Minibinder design against a DUF1934 domain-containing protein

The starting design is a 63-residue minibinder: MSIEEIKKIQREFAKKQIAIKQKEKAKEGKKINSEDAVQLYDFFEENGVSEDVIEEVLLEFMQ

Its target is a DUF1934 domain-containing protein from Legeriomycetaceae, possibly a single domain of it: MENLITVQGMALLEEGESDVVALVFRILGNAKKEYRNGYYVTSESYSVNGKAHVTVQVVRDNQYRMLVIKCIKGVSEIKRGRISLIGYMSEYDYPNGMLICGQYSEFYTLDTKDKNAVPVGGSAFNNSTQISLVVETVARM

Predicted structure:
Amino acid sequence: MENLITVQGMALLEEGESDVVALVFRILGNAKKEYRNGYYVTSESYSVNGKAHVTVQVVRDNQYRMLVIKCIKGVSEIKRGRISLIGYMSEYDYPNGMLICGQYSEFYTLDTKDKNAVPVGGSAFNNSTQISLVVETVARM
Amino acid sequence: MSIEEIKKIQREFAKKQIAIKQKEKAKEGKKINSEDAVQLYDFFEENGVSEDVIEEVLLEFMQ
């Protein structure tokens, strides 16, 4: 639980998308979604029109796409981030998706029938007060 | 002009632009991908379309 306290502290202090990536890696570590447990985790960062685009991909056994995470600067970018995440999940067949900034996270699942990403009910979280639920949600994927 | 009338105009503008983009991509045998959707988002925002309208229209299209 020391790591959960540290992750909660980072959620309170996170600014910008690169800081959110650090938070994501702490969440993944606490959820056991890391290299030593058979997971390949990568991050991609690029800029379009002066706005950073940051995704983190989680792949099991070098083969099975499991989770894509869209990192945004803050709550003002939630709507844009949703569009990016939903499109990415459908395009690359990620069964799980997460939209996150320092204060907030929400989760998506890919409907295999029509390949539409839909929100997971009850999985919109305040990272500062509900970080253990965020970690548990990621761990169950 | 009321806020609702403005949003109606914005919705029609956004829907027309999506349709144009779809036709352009279809000529190349392609569909609007995730990057195209984000580029459309940014284009609509630069043209003064409210973010609520942008999200509504793009989500509707992407389903």

All structures and binding effects here are predictions, and experiments might show otherwise.

The binder lays helices 2 and 3 against a helical stretch of the target. Binder Y41, L58, L59 and M62 gather around target I83, while binder V38 rests on target H53 and S84. Binder S34 hydrogen-bonds to target E91 through both backbone and side chain. Salt bridges join binder D42 to target K51 and R80, and binder E45, D52 and E55 to target K51, K79 and R82, respectively. Each round edits the best design so far, called the template.

Round 1 makes E35D/Y41F, which ranks higher than the start and becomes the template. In binder helix 2, E35 has no stable partner, whereas the shorter D35 hydrogen-bonds to target Y46. Binder F41 lies against target K79, R80 and I83 as the tyrosine does, so the hydroxyl seems dispensable. Either replacement could supply the gain.

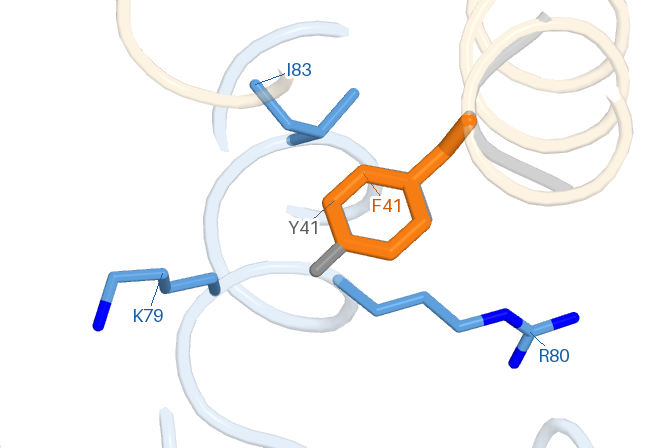
Y41F with target K79, R80 and I83, showing the old side chain in gray, the new in orange and target residues in blue. Throughout, dashed lines are the polar contacts of just the one model drawn; some don't hold up in repeat predictions, and the text doesn't count them.

Round 2 tries D35G/E46P, and predicted affinity is far lower. Glycine gives up the bond to target Y46, and binder D42 loses a hydrogen bond that it makes to target N49 in the template. Binder position 46 has no lasting contact either way, but proline and glycine both tend to destabilize helices, so helix 2 may suffer too.

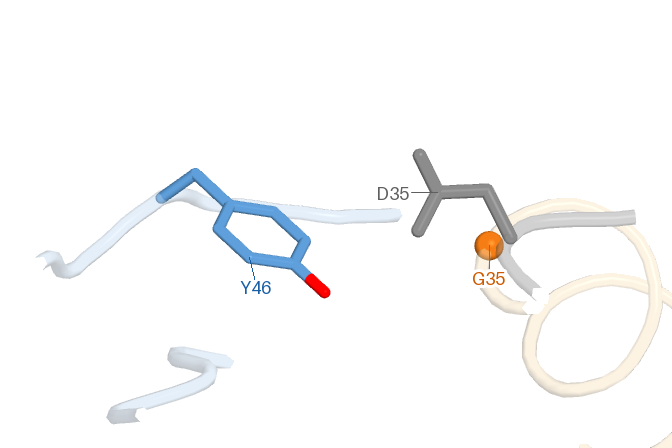
D35G beside target Y46.

With D35S/D42M in round 3, computed binding goes down sharply. The replacements remove the helix 2 carboxylates that engage target Y46, N49 and R80. Losing those polar links is a plausible cause, but the variant cannot be placed reliably, so its contacts are unknown.

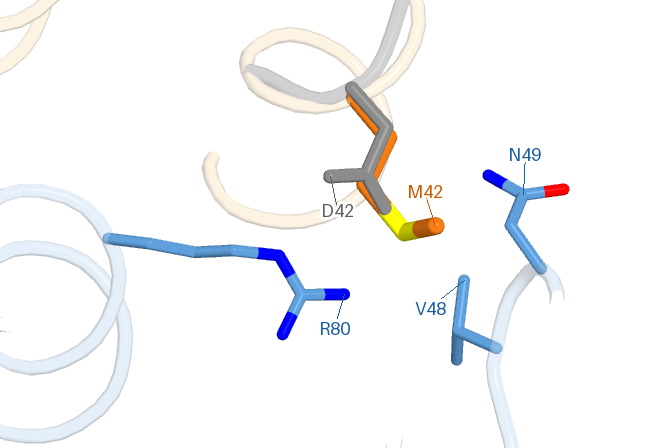
D42M overlaid on the template's pose, with target V48, N49 and R80.

Round 4 introduces E45K, which is expected to enhance affinity and is carried forward. This helix 2 replacement gives up a salt bridge to target K51 and finds no stable partner in return. The contacts do not explain the gain.

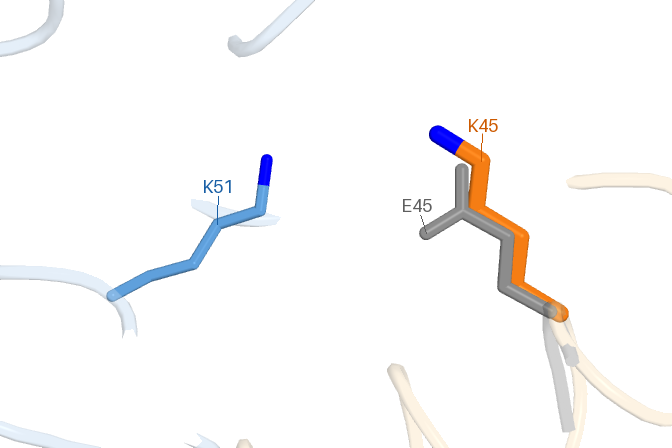
E45K beside target K51.

In round 5, N33S/A37L ranks higher, and both replacements join the template. Binder loop residue 33 only grazes target E91 before and after. In helix 2, leucine keeps alanine's light touch on target I83 and also brushes G87, while binder S34 gains packing against target Y88. A snugger fit may be responsible, though neither replacement is tested alone.

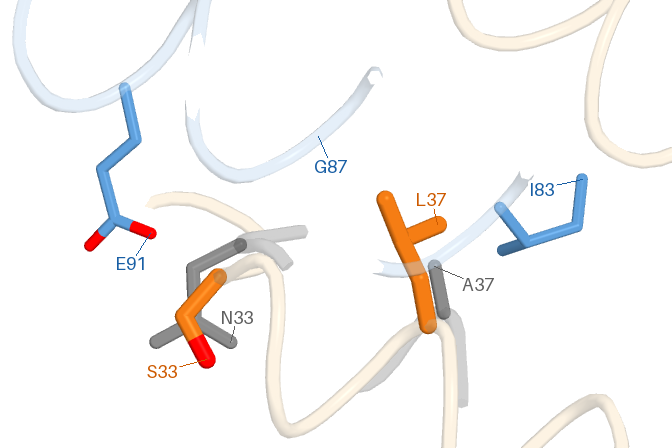
N33S/A37L with target I83, G87 and E91.

Round 6 tests V38Q/Q63Y, and the design ranks far lower. Binder V38 nestles among target V48, H53, R80 and S84; the longer, polar glutamine retains only H53 and R80. Binder D42 also loses its packing against target N49. At the binder's C-terminus, Y63 leans on target N116 and hydrogen-bonds to the backbone of target A117. A poorer fit at 38 may outweigh those additions.

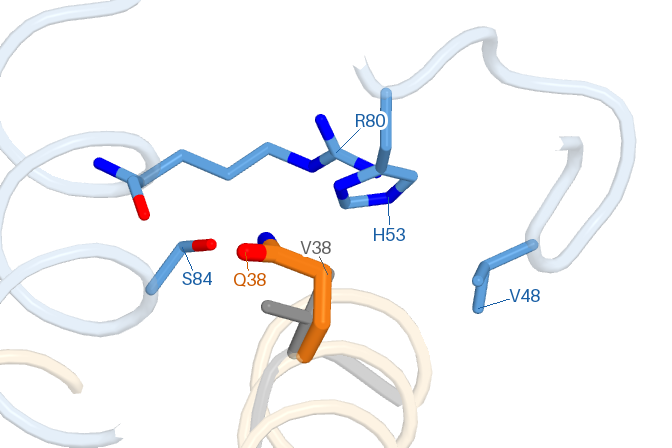
V38Q among target V48, H53, R80 and S84.

K15R, in round 7, leaves predicted affinity about the same, and the template stays. Both side chains are positive, and neither engages the target from this site in helix 1.

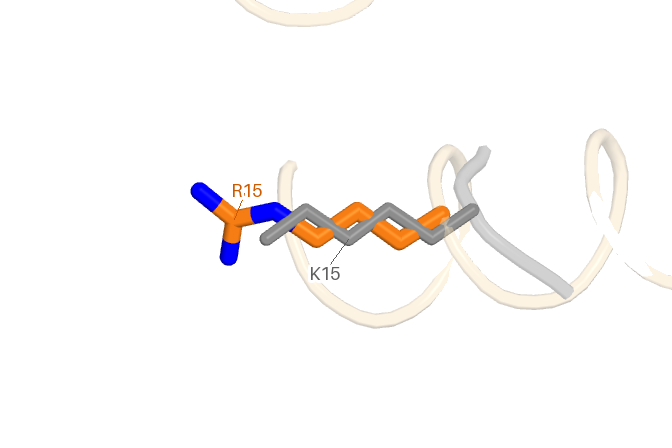
K15R, with no target residue near enough to draw.

Round 8 brings L37Y/M62F, which is expected to reduce affinity. Binder Y37 brushes target I83 but no longer G87, while F62 in helix 3 adds target G87 to methionine's contacts with I83 and I86. Binder S34 trades its side-chain bond to target E91 for one to the backbone of target S84. The two rings may be nudging helix 2 out of place.

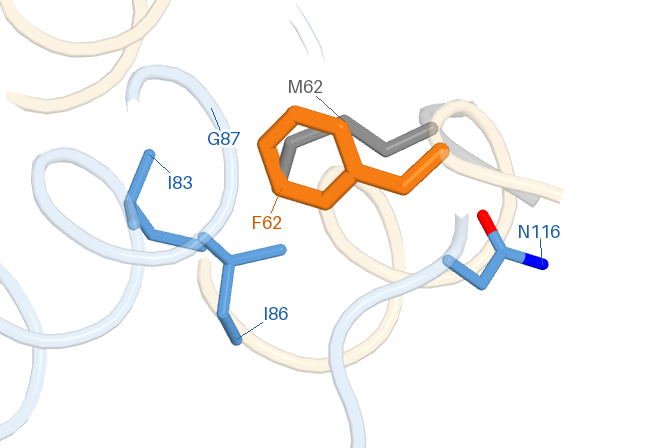
M62F with target I83, I86, G87 and N116.

For E55D in round 9, predicted affinity is much lower. This helix 3 residue still rests against target K79, but its salt bridge to target R82 is gone. The charge is unchanged, so reach is the likely issue: aspartate is one methylene shorter.

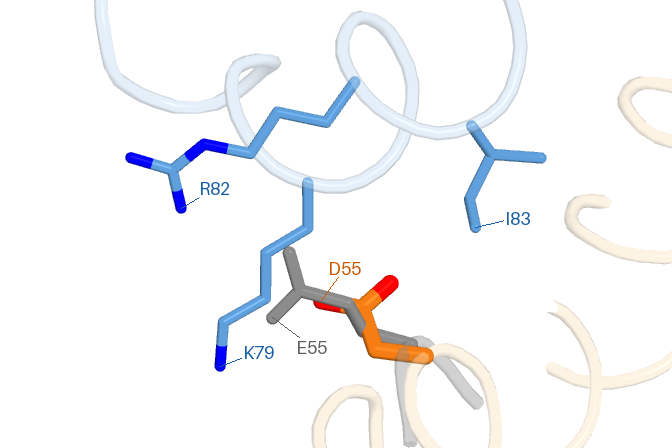
E55D with target K79, R82 and I83.

Round 10 makes S33E, and computed binding goes down. The binder's loop serine hardly meets target E91, whereas glutamate presses against it. Repulsion between the two carboxylates probably costs more than the added contact provides.

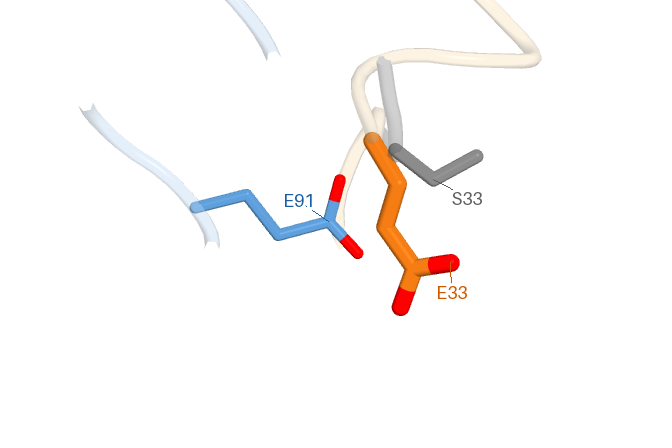
S33E beside target E91.

I3T/K7Q ranks about level with the template in round 11 and is not kept. Both sites are in binder helix 1, without steady target contact before or after, which fits the lack of effect.

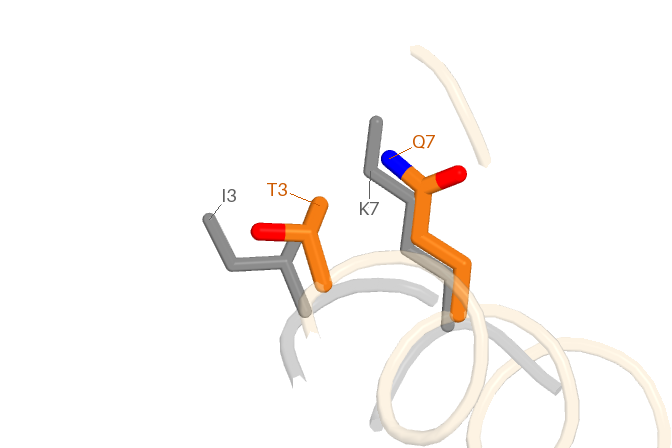
I3T/K7Q, with no target residue in drawing range.

Round 12 tries I6R/S50D; computed binding is essentially unchanged, and the template stands. Neither the helix 1 site nor the loop site engages the target. Binder D52 loses its salt bridge to target K79, which suggests that this pairing matters less than the one between binder E55 and target R82.

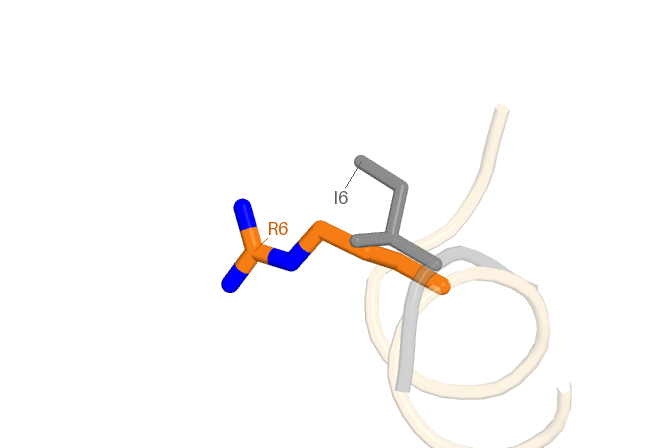
I6R, with no target residue close enough to show.

In round 13, D35E/E55L ranks lower. Binder E35 still touches target Y46 but lacks aspartate's hydrogen bond. Binder L55 lies against target K79 and I83 but cannot pair with R82. Both sites lose a polar link, and packing alone appears not to compensate.

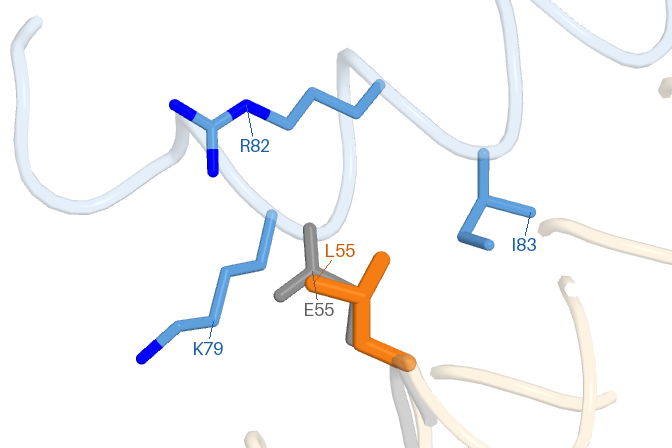
E55L with target K79, R82 and I83.

Round 14 introduces Q39E, which is expected to leave affinity much as it is and is not adopted. Amide and acid alike only skim target V48 and N49 from helix 2, so the added charge seems to find no partner.

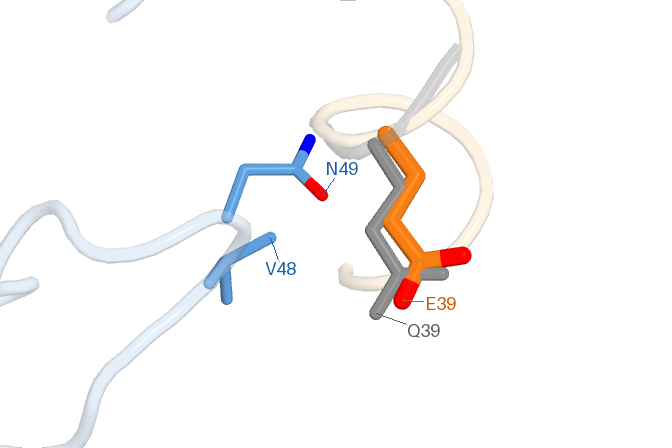
Q39E near target V48 and N49.

With S34Y/M62F in round 15, predicted affinity is far lower. Binder Y34 gains a hydrogen bond to target Y46 and contact with Y92, but holds target E91 through its backbone alone. Binder F62 leaves target I83 and I86 and merely grazes N116. Packing is also lost between binder V38 and target R80, and between binder D42 and target N49. Since F62 keeps methionine's contacts in round 8, the bulky tyrosine may be shifting the interface.

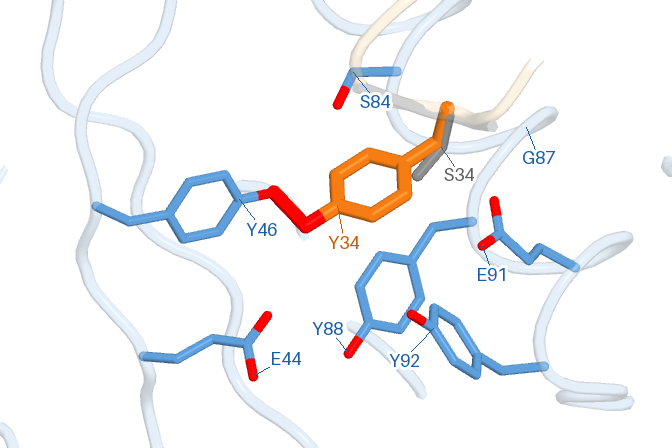
S34Y with target E44, Y46, S84, G87, Y88, E91 and Y92.

Round 16 tests E51D/Q63F, and computed binding goes down steeply. In helix 3, the shorter acid keeps a faint contact with target K79 and loses one with S76. The terminal phenylalanine settles on target N116, while binder V38 comes away from target R80. As in round 6, an aromatic terminus accompanies a large drop, but these modest contact changes do not establish why.

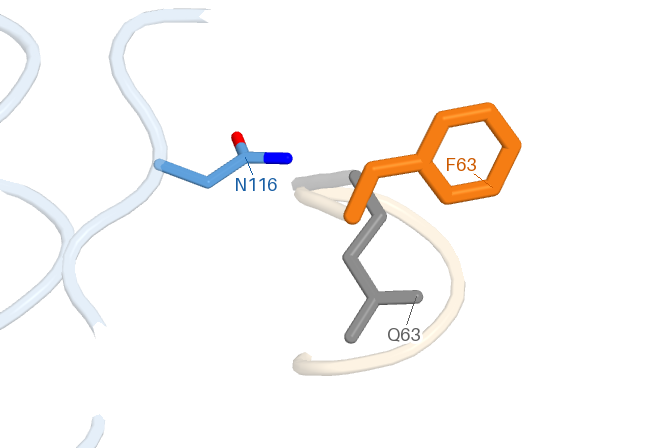
Q63F beside target N116.

S34M/V38D ranks far lower in round 17. Binder M34 reaches target Y92 but has no hydroxyl for target E91. Of valine's target neighbors, D38 keeps only H53, and a charge is probably costly in so enclosed a site. Binder L37 gains packing on target I83, and binder D42 exchanges packing on target N49 for a salt bridge to target K51, without offsetting the loss.

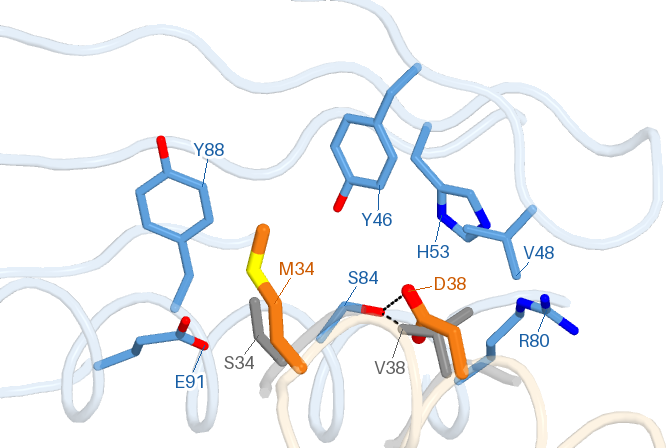
S34M/V38D with target Y46, V48, H53, R80, S84, Y88 and E91.

Round 18 makes L37Y/L58E, which is expected to reduce affinity greatly. In the template, binder L58 rests on target I83, and L37 lightly touches it. No dependable pose emerges for the variant, so a mismatch between the new carboxylate and this hydrophobic patch is only an inference, and the tyrosine may contribute.

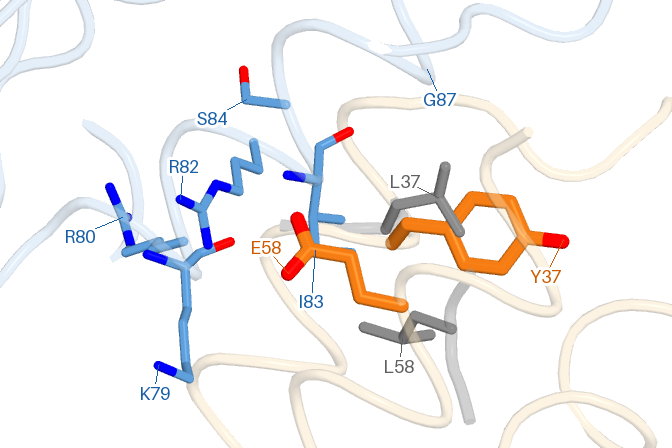
L37Y/L58E overlaid on the template's pose, with target K79, R80, R82, I83, S84 and G87.

In round 19, D35M/L58I gives lower predicted affinity. Methionine spreads over target Y46, V48 and H53 but forfeits the hydrogen bond to Y46. Binder I58 still meets target I83, although binder M62 no longer does, and binder E55 gains a salt bridge to target K79. The missing bond or the altered helix 3 packing could account for the drop.

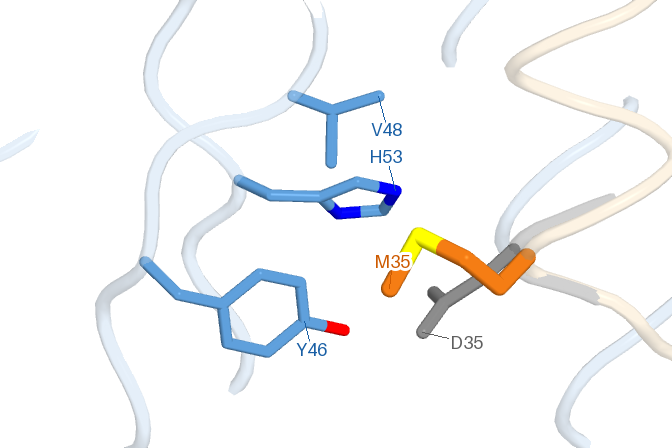
D35M with target Y46, V48 and H53.

The best design overall is the template from round 5, which carries N33S/E35D/A37L/Y41F/E45K and ranks far higher than the start: MSIEEIKKIQREFAKKQIAIKQKEKAKEGKKISSDDLVQLFDFFKENGVSEDVIEEVLLEFMQ

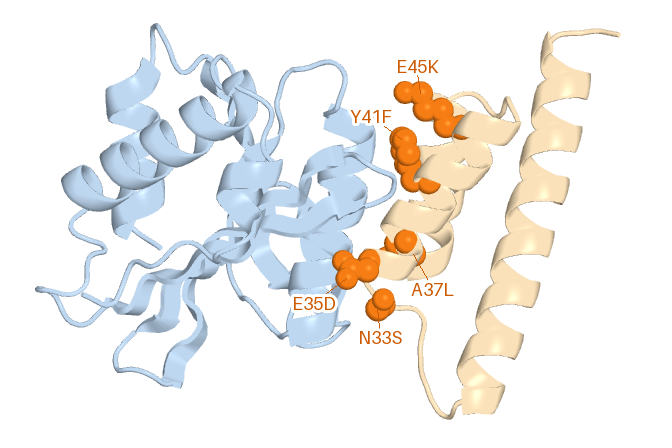
The final complex, with the target pale blue, the binder pale orange and side chains that differ from the start as orange spheres.

For this target, the predictions favor hydrophobic packing bordered by polar side chains of suitable length. Binder F41, L58, L59 and M62 cover target I83, and a compact, nonpolar V38 fits among target V48, H53, R80 and S84. Around them, the favored residues are a small hydrogen-bond donor at 34 for target E91, aspartate at 35 for target Y46, aspartate at 42 for target N49 and R80, and glutamate at 55 to reach target R82. Of these, only position 55 is tested alone. Lysine is favored over glutamate at 45 despite lying near target K51, and the helix 1 replacements tried make little difference.

The predictions argue against shortening binder E55 or placing an acid at 33 beside target E91. On the less certain evidence of paired replacements, they also disfavor polar or charged residues at 38 and 58, bulk at 34, aromatic rings at 37, 62 and 63, and glycine or proline within helix 2.